A binder for this bacterial oxidoreductase of the aldo/keto reductase family has a mixed surface to satisfy. The site is rich in aromatic rings that favor nonpolar company, yet among them lie charged side chains and polar groups that are costly to bury without a partner. The starting design is a 69-residue minibinder with three helices. All structures and outcomes here come from computational prediction, not measurement, and real binding may differ.

The target's sequence: MENIKLVNGVEMPLLGYGVFRVNPEECERCVSDALNVGYRLIDTAQAYGNEEGVGRAWRKSGIARKDLFLVTKIWISNSGEGKAATSIDESLRKLDTDYVDLLLIHQAYGDVFGTWRAMEKAYKEGKVRAIGVSNFQAGRFFDFAHFVDVKPMVNQLQCNVMAQQNDIQPILQETNTRTMSWGPLGGQGVDGIVKSELLVSIGQKYGKSAAQVALRWLTQRGIVAIPKSSHIERMQQNFDIFDFSLTKEDMDKIATMNQSDAGFIDFTSPDFVKYLIENYG

The starting binder's sequence: SKEEELEKFKEKSEKYLENAKNSPNPDEDFKEIAKLYLKLKKDEELSEEEKEFVTKLFKLVRALYYFFY

Computed backbone of the complex, before any changes:
């Protein structure tokens, strides 16, 4: 397992296991399987409804808490200084721990500055070892980071070979903010990542799958990847990415896969924001 | 037919947008919509207005599917 170092010195694995849409009844088993494979970073959120399953799994694992990297996220309904503070304590209770390694604002909605003040306090009190944001695109991130005391250490974004997030990297570098990828393999075949002829061809040189190439491409850029799977064989394949390295030539070929409209998901479009207000308001 | 595929895509997409969080199988629902989208996107007989409609509607469905990620 390779690690990165966050701006405050916290060590963070380059590969983790994500539990998005892992059904609450199966979450404990799936996380236990991931820990048995060798994963040490587990990415969950308040909105997933499965923090308790993550809590039960790591407690039963026999792995020392200090050797785990637990990530959760504050959902929109808990935005604002008071609600966020209460929700942090609730997440700690569900995860069965007195601290988490990384806490994120899940979406750039609601009273994000109030939420961040609660997170800064939790950070100073030792309830959270690192704080960051998710889905803060370039301009929103730049504005937010300018006006807060503790700068976000991580920004979790849609990032994969079809949505490479190249334009935001210089902005994140100004605050030494690291990128964490959601959707590293895309989803539901829309992106075509796991069946890409280019990635299959590159993978053949190393005896690796297109998926393993896509994940290695992220980690070689210093981007943390959190693939999800409910099948232990897929968990193992996704884990086996550090015994090879992509060449500069490989990386240059993969750079040509970047696509703004096929890979980019815009949570800020007026049509989508209107939809959210009308249905989730 | 093209008309049948387009109407099916519209109907499934609109139902998804109305009630996705209460769907028993949200991943399967999205997968079906995505399959229809990919077929319609390849259809050279779609008018420019039809292409814009399909693209715009699918962007909303996709955004909702990933919003909770």
């Amino acid at each position: 397992m390779e690690n990165i170092k966050l701006v405050n010195g916290v060590e963070m694995p380059l590969l983790g296991y994500g539990v998005f849409r892992v059904n609450p009844e199966e979450c404990e088993r799936c996380v236990s399987d991931a820990l048995n494979v060798g994963y040490r970073l587990i990415d969950t959120a308040q909105a997933y409804g499965n923090e308790e399953g993550v809590g039960r799994a790591w407690r039963k694992s026999g792995i020392a808490r200090k050797d785990l990297f637990l990530v959760t996220k504050i959902w929109i309904s808990n935005s604002g200084e008071g609600k966020a503070a209460t929700s942090i304590d609730e997440s700690l209770r569900k995860l069965d721990t007195d601290y988490v390694d990384l806490l994120l604002i899940h979406q750039a909605y609601g009273d994000v500055f109030g939420t961040w003040r609660a997170m800064e306090k939790a950070y100073k009190e030792g309830k959270v070892r690192a704080i960051g944001v998710s889905n803060f695109q370039a301009g929103r991130f730049f504005d937010f980071a300018h006006f807060v005391d503790v700068k976000p250490m991580v920004n979790q974004l849609q990032c994969n070979v079809m949505a490479q997030q190249n334009d935001i990297q210089p902005i994140l570098q100004e605050t030494n903010t690291r990128t964490m990828s959601w959707g590293p393999l895309g989803g539901q075949g829309v992106d075509g990542i796991v069946k890409s002829e280019l990635l299959v061809s590159i993978g053949q040189k190393y005896g690796k799958s297109a998926a393993q190439v896509a994940l290695r491409w992220l980690t070689q850029r210093g981007i943390v990847a959190i693939p999800k799977s409910s099948h232990i064989e897929r968990m193992q394949q996704n884990f086996d990415i550090f015994d090879f390295s992509l060449t500069k030539e490989d990386m240059d070929k993969i750079a040509t896969m970047n696509q703004s409209d096929a890979g980019f998901i815009d949570f800020t479009s007026p049509d989508f924001v209107k939809y959210l207000i009308e249905n989730y308001g | 037919s093209k008309e049948e595929e387009l109407e099916k895509f519209k109907e499934k997409s609109e139902k998804y947008l109305e009630n996705a969080k209460n769907s028993p199988n949200p991943d399967e629902d999205f997968k079906e919509i995505a399959k229809l989208y990919l077929k319609l996107k390849k259809d050279e007989e779609l008018s420019e207005e039809e292409k814009e409609f399909v693209t715009k509607l699918f962007k909303l469905v996709r955004a909702l599917y990933y919003f909770f990620y």

Is A63Y predicted to improve on the starting design? No, the two are roughly equal. In the binder's third helix, Ala63 rests against the target's Phe272. Tyrosine keeps that contact, reaches Ile265 and Asp266, and hydrogen-bonds to the Asp266 backbone. However, the binder's Lys56 and Leu60 lose hold of the target's Asp271, which may cancel the gain. The starting design stays.

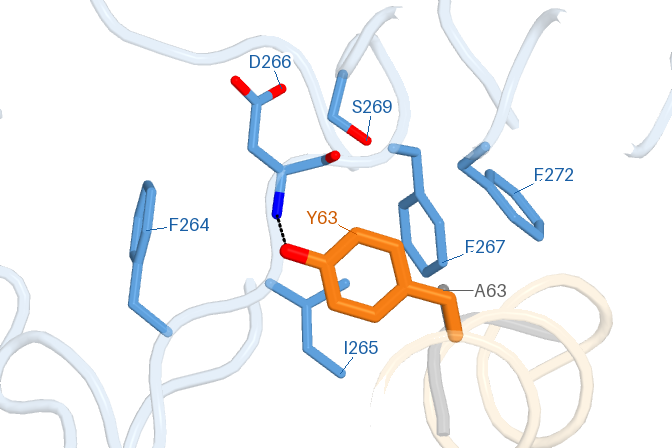
A63Y near the target's Ile265, Asp266 and Phe272, with the old side chain gray, the new one orange and target residues blue. Here and below, any dashes link polar atoms that lie close in one sampled model; the text goes by what most predictions agree on, which may be fewer bonds.

Should we expect S23T+R62E+F67A+Y69E to boost binding? Yes, a boost is predicted, although contacts are lost. Loop position 23 makes no steady contact with either side chain. In the third helix, Glu62 still touches the target's Ile265 but gives up arginine's salt bridge to Asp191 and hydrogen bond to Ala262. Ala67 leaves most of the largely aromatic pocket that phenylalanine filled, keeping Phe272 and a backbone hydrogen bond to Gln107. Terminal Glu69 still lies against the target's Phe20 and Trp182.

Meanwhile, the binder's Ala63, Tyr66 and Phe68 gain contacts with Phe267, Gly187 and Tyr48, respectively. Smaller side chains may let this end settle better, though no single substitution can be credited. All four are carried forward.

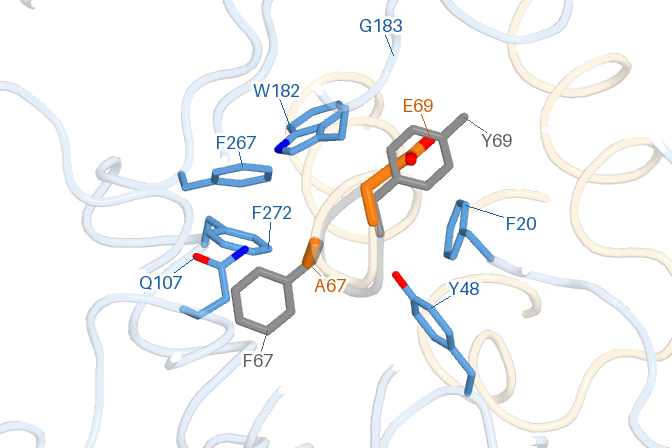
F67A+Y69E among the target's Phe20, Tyr48, Gln107, Trp182 and Phe272.

Is the D29Q variant predicted to bind more tightly or more loosely than the best design so far? Neither; it does about as well. This binder loop position has no steady target contact as aspartate or glutamine, so removing the charge probably matters little. The binder's Lys31 newly touches the target's Gln188, without evident benefit, and Asp29 stays.

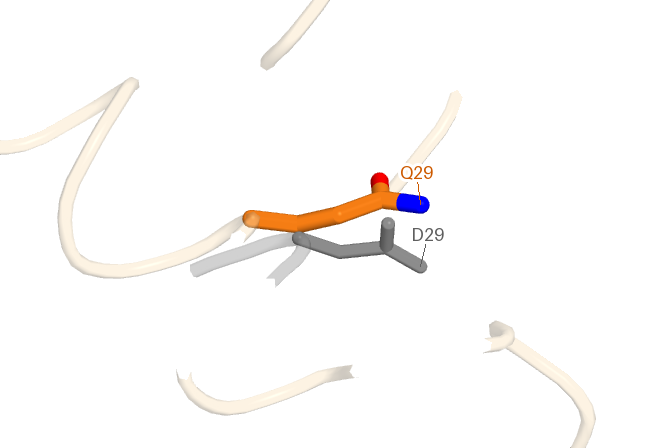
D29Q, with no target residue close enough to be drawn.

How would you classify the predicted effect of A20M: affinity-enhancing, affinity-reducing or affinity-neutral? Affinity-neutral. Ala20, in the binder's first helix, only grazes the target's Tyr280. The longer methionine brushes Arg21 as well, but seems to bury too little nonpolar surface to help. A salt bridge returns between the binder's Asp27 and the target's Arg21, yet the variant is not kept.

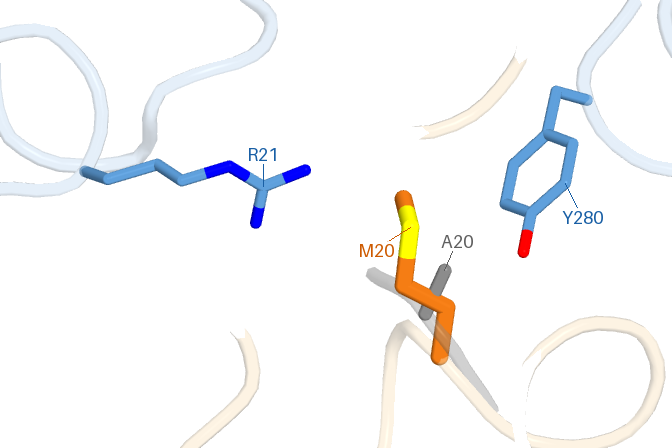
A20M beside the target's Arg21 and Tyr280.

Does the prediction put L17F+E69A ahead of the best design so far? No, they are about level. In the first helix, phenylalanine repeats leucine's packing and backbone hydrogen bond with the target's Tyr275. At the binder's tip, alanine still touches the target's Phe20 and Trp182, while its backbone hydrogen bond moves from Tyr48 to His106. This suggests that the glutamate side chain is not essential there. Neither substitution is retained.

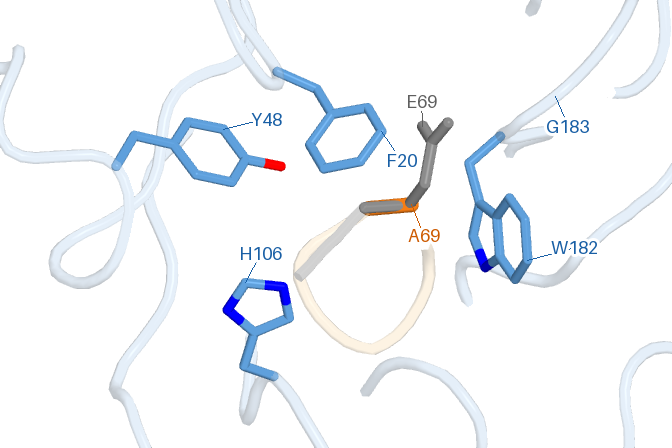
E69A near the target's Phe20, Tyr48, His106 and Trp182.

Is N25Q likely to strengthen binding? No, expect little change. Asn25, in the loop after the first helix, has no steady contact, whereas Gln25 hydrogen-bonds through its backbone to the target's Arg21. Nearby contacts reshuffle: the binder's Ala20 gains a hydrogen bond to the target's Tyr280, while its Lys21 and Leu64 stop touching that ring. The exchanges appear to balance, and Asn25 remains.

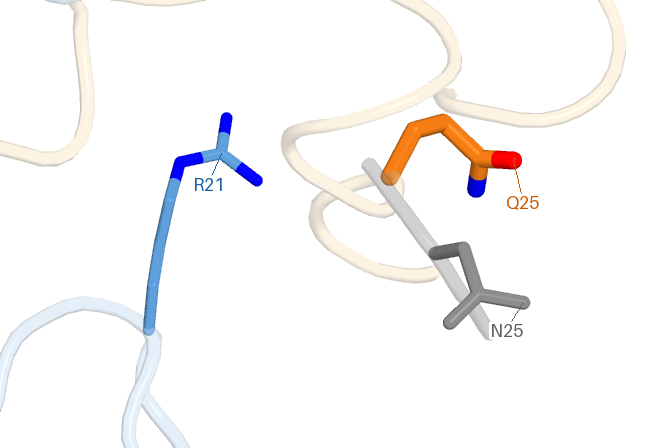
N25Q beside the target's Arg21, with the old binder laid onto the new pose.

Does L17F+D27E+Y66W+F68Y give tighter or looser predicted binding? Looser. The binder's Phe17 again matches leucine's contacts, and Glu27 in the loop keeps a salt bridge to the target's Lys228 but leaves Gln188. In the third helix, Trp66 reaches the target's Phe20 and Gly186 but loses the hydrogen bond that tyrosine made to the Gln188 backbone. Near the tip, Tyr68 keeps its backbone bonds and loses contact with the target's Ala47.

Tryptophan cannot place a donor where the tyrosine hydroxyl sits, and a new hydroxyl at 68 may fit poorly among the target's rings. Either could contribute, but they are not tested separately. The set is dropped.

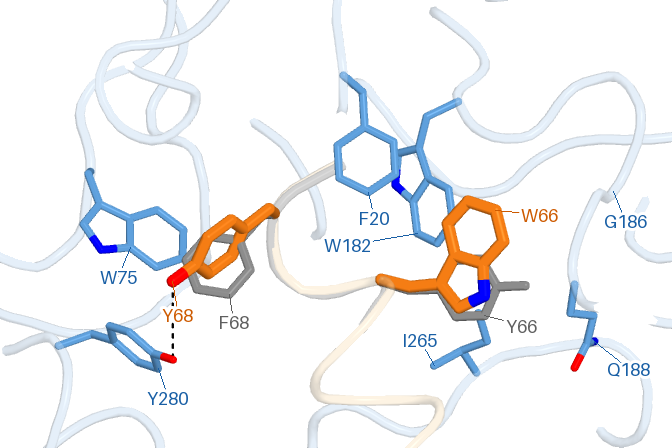
Y66W+F68Y among the target's Phe20, Trp75, Trp182, Gln188 and Tyr280.

Would you call F30S+L64S+A67F+E69L enhancing, reducing or neutral for predicted affinity? Reducing, by a large margin. The complex can no longer be modelled with confidence, so the new contacts are unknown. Previously, Phe30 in the binder's second helix lay against the target's Gln188, and Leu64 in the third against Tyr275 and Tyr280. Serines remove that nonpolar bulk and might also weaken the binder's fold. Ala67 and Glu69, which met the target's Phe272 and Trp182 respectively, both become bulkier hydrophobic residues. Phe67 is accommodated in the starting design, so its return is not an obvious explanation by itself. None is kept.

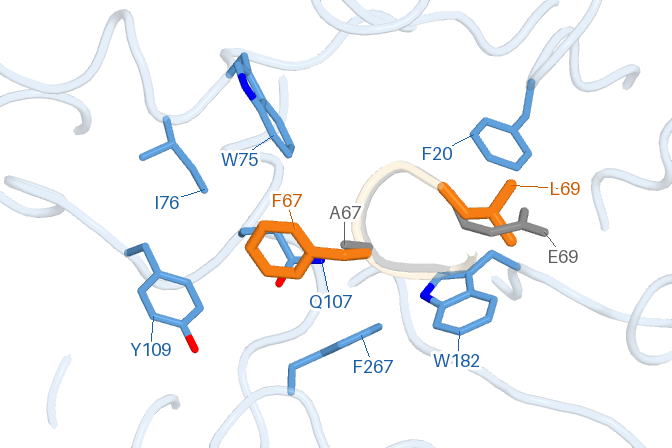
A67F+E69L with the target's Phe20, Trp75, Gln107, Trp182 and Phe267.

Is A20K+F30Y+A63N+E69F a predicted improvement on the best design so far? No, it is a step backward. The binder's Lys20 only skims the target's Asn279, and Tyr30 has just a glancing contact with Gln188, where phenylalanine packed. Asn63 hydrogen-bonds to the target's Asp266 backbone but loses Phe267. Phe69 adds contact with Gly183 and a backbone bond to His106. Weaker packing at 30 and 63 may outweigh these gains, although the combination hides the cause. The variant is discarded.

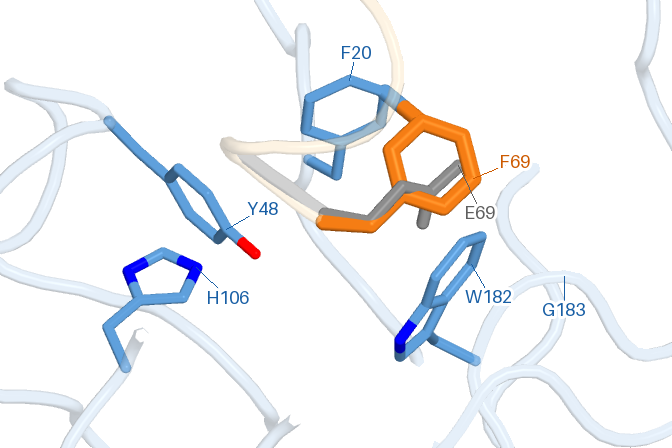
E69F among the target's Phe20, Tyr48, His106, Trp182 and Gly183.

Should D27N+L64I be expected to boost binding? Yes, a boost is likely. In the binder's loop, Asp27 touches the target's Gln188 and pairs with Lys228, whereas neutral Asn27 lies against Arg21. In the third helix, isoleucine keeps leucine's contact with the target's Tyr275 and exchanges Tyr280 for Phe272. Its branching closer to the backbone may suit those two rings, though either substitution could account for the gain. Both are carried forward.

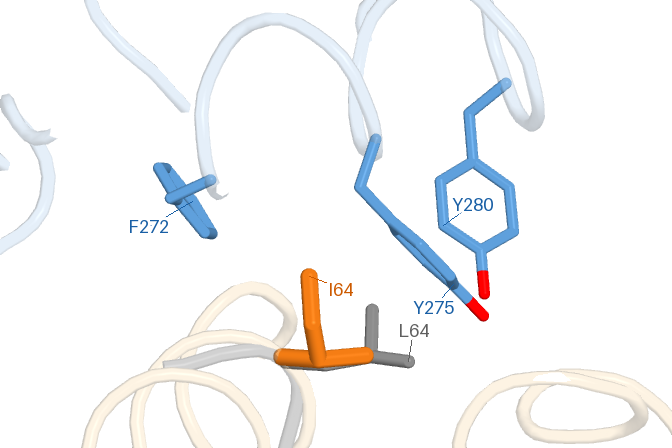
L64I near the target's Phe272, Tyr275 and Tyr280.

Is A20V+N27L modelled as binding more tightly or more loosely than the best design so far? Neither; it is about the same. Like alanine, the binder's Val20 only brushes the target's Tyr275 and Tyr280. Leu27 trades contact with the target's Arg21 for Gln188. Extra hydrophobicity seems to earn little at these edges, and the pair is not adopted.

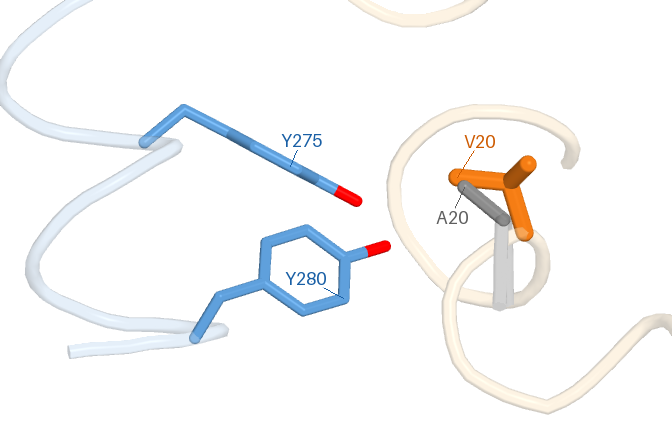
A20V beside the target's Tyr275 and Tyr280.

Is A34G+Y65L+F68Y+E69D predicted to enhance affinity, reduce it or leave it alone? To reduce it. Gly34 loses alanine's faint contact with the target's Val190, and glycine tends to destabilize a helix such as the binder's second. In the third helix, Tyr65 lies against the target's Phe20 and Arg21 and forms a backbone hydrogen bond to Arg21, but leucine makes no steady contact.

Tyr68 exchanges the target's Phe20 for Arg21. The shorter Asp69 gains a salt bridge to Lys228 while losing Phe20 and the bond to Tyr48. The shared retreat from the target's Phe20 is a plausible cause, and the set is rejected.

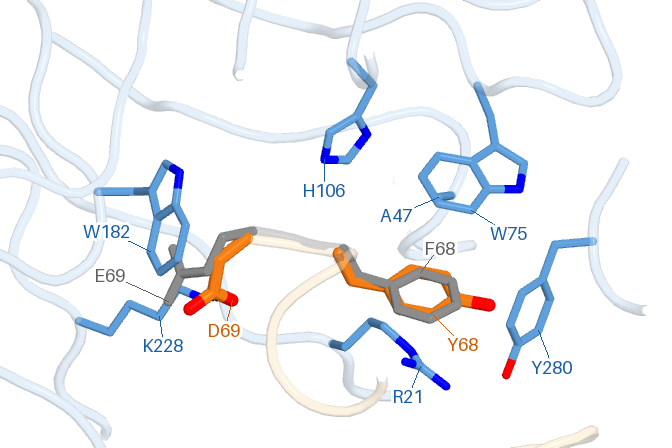
F68Y+E69D among the target's Arg21, Trp75, His106, Trp182 and Lys228.

Does N19E improve on the best design so far in the prediction? Yes, it is an improvement. Neither side chain at this first-helix position touches the target steadily, so direct contacts do not explain it. Next door, the binder's Ala20 gains a backbone hydrogen bond to the target's Tyr280, and the binder's Lys21 shifts from Tyr280 to Tyr275 and Asn279. Glutamate favors helices more than asparagine does and may steady this segment, but similar shifts bring no gain with N25Q. N19E is carried forward.

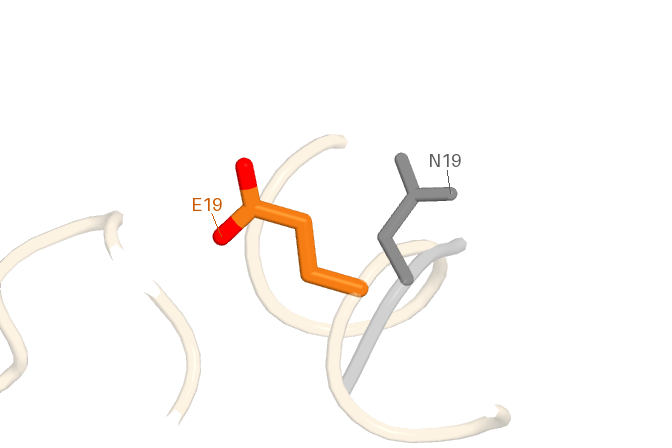
N19E, with no target residue near enough to be drawn.

Should we expect stronger binding from K56Q+L60Y? No, expect a steep decline. Both positions lie in the binder's third helix. Neutral glutamine loses lysine's salt bridge to the target's Asp271. Tyr60 keeps leucine's contacts with Asp271 and Phe272 and reaches Tyr275, while the binder's Leu17 and Lys21 stop packing against that ring. The binder's Tyr66 also loses its bond to the target's Gln188. Since the salt bridge disappears with A63Y at no net cost, crowding by Tyr60 may be an important part of the damage. Neither substitution is kept.

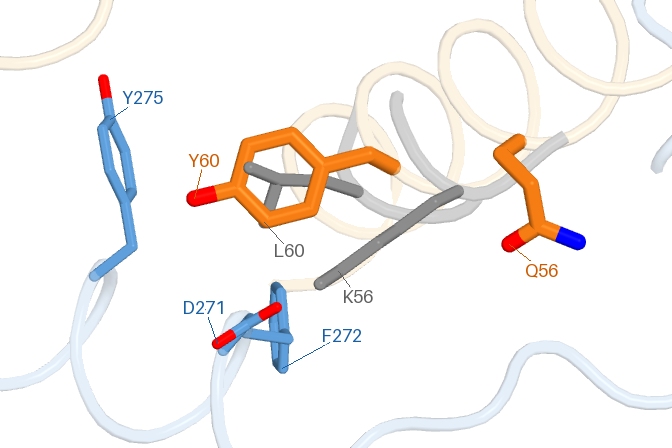
K56Q+L60Y beside the target's Asp271, Phe272 and Tyr275.

The best design overall carries N19E+S23T+D27N+R62E+L64I+F67A+Y69E. It is predicted to bind far better than the start, with a confidently modelled interface.

Its sequence: SKEEELEKFKEKSEKYLEEAKNTPNPNEDFKEIAKLYLKLKKDEELSEEEKEFVTKLFKLVEAIYYAFE

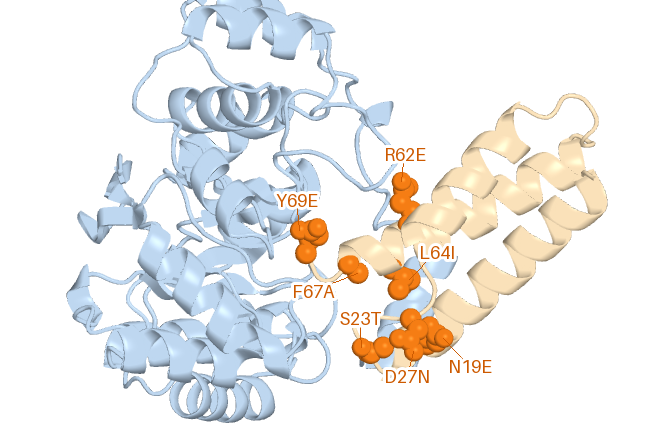
The final complex, with the target pale blue, the binder pale orange and side chains that differ from the start as orange spheres.

The predictions favor an interface carried by the binder's third helix and tip. Tyr65 lies against the target's Arg21, Tyr66 meets Trp182, Ile265 and Phe267 while bonding to Gln188, and Phe68 sits among Phe20, Trp75 and Tyr280. Backbone groups at binder positions 67 to 69 bond to the target's Gln107, Tyr48 and His106, with alanine favored at 67 and glutamate or alanine workable at 69. Aliphatic side chains at 60 and 64 suit the target's Phe272, and Lys56 complements Asp271. From the other helices, Leu17 and Lys21 cover the target's Tyr275 and Phe30 meets Gln188, while Glu19 seems to help indirectly.

Extra bulk at binder position 20 or 63 brings no predicted gain. The changes to avoid, with the caveat that each is tested only in combination, are a large ring at 60 with loss of the charge at 56, serines at 30 and 64, and replacement of the aromatic residues at 65, 66 and 68.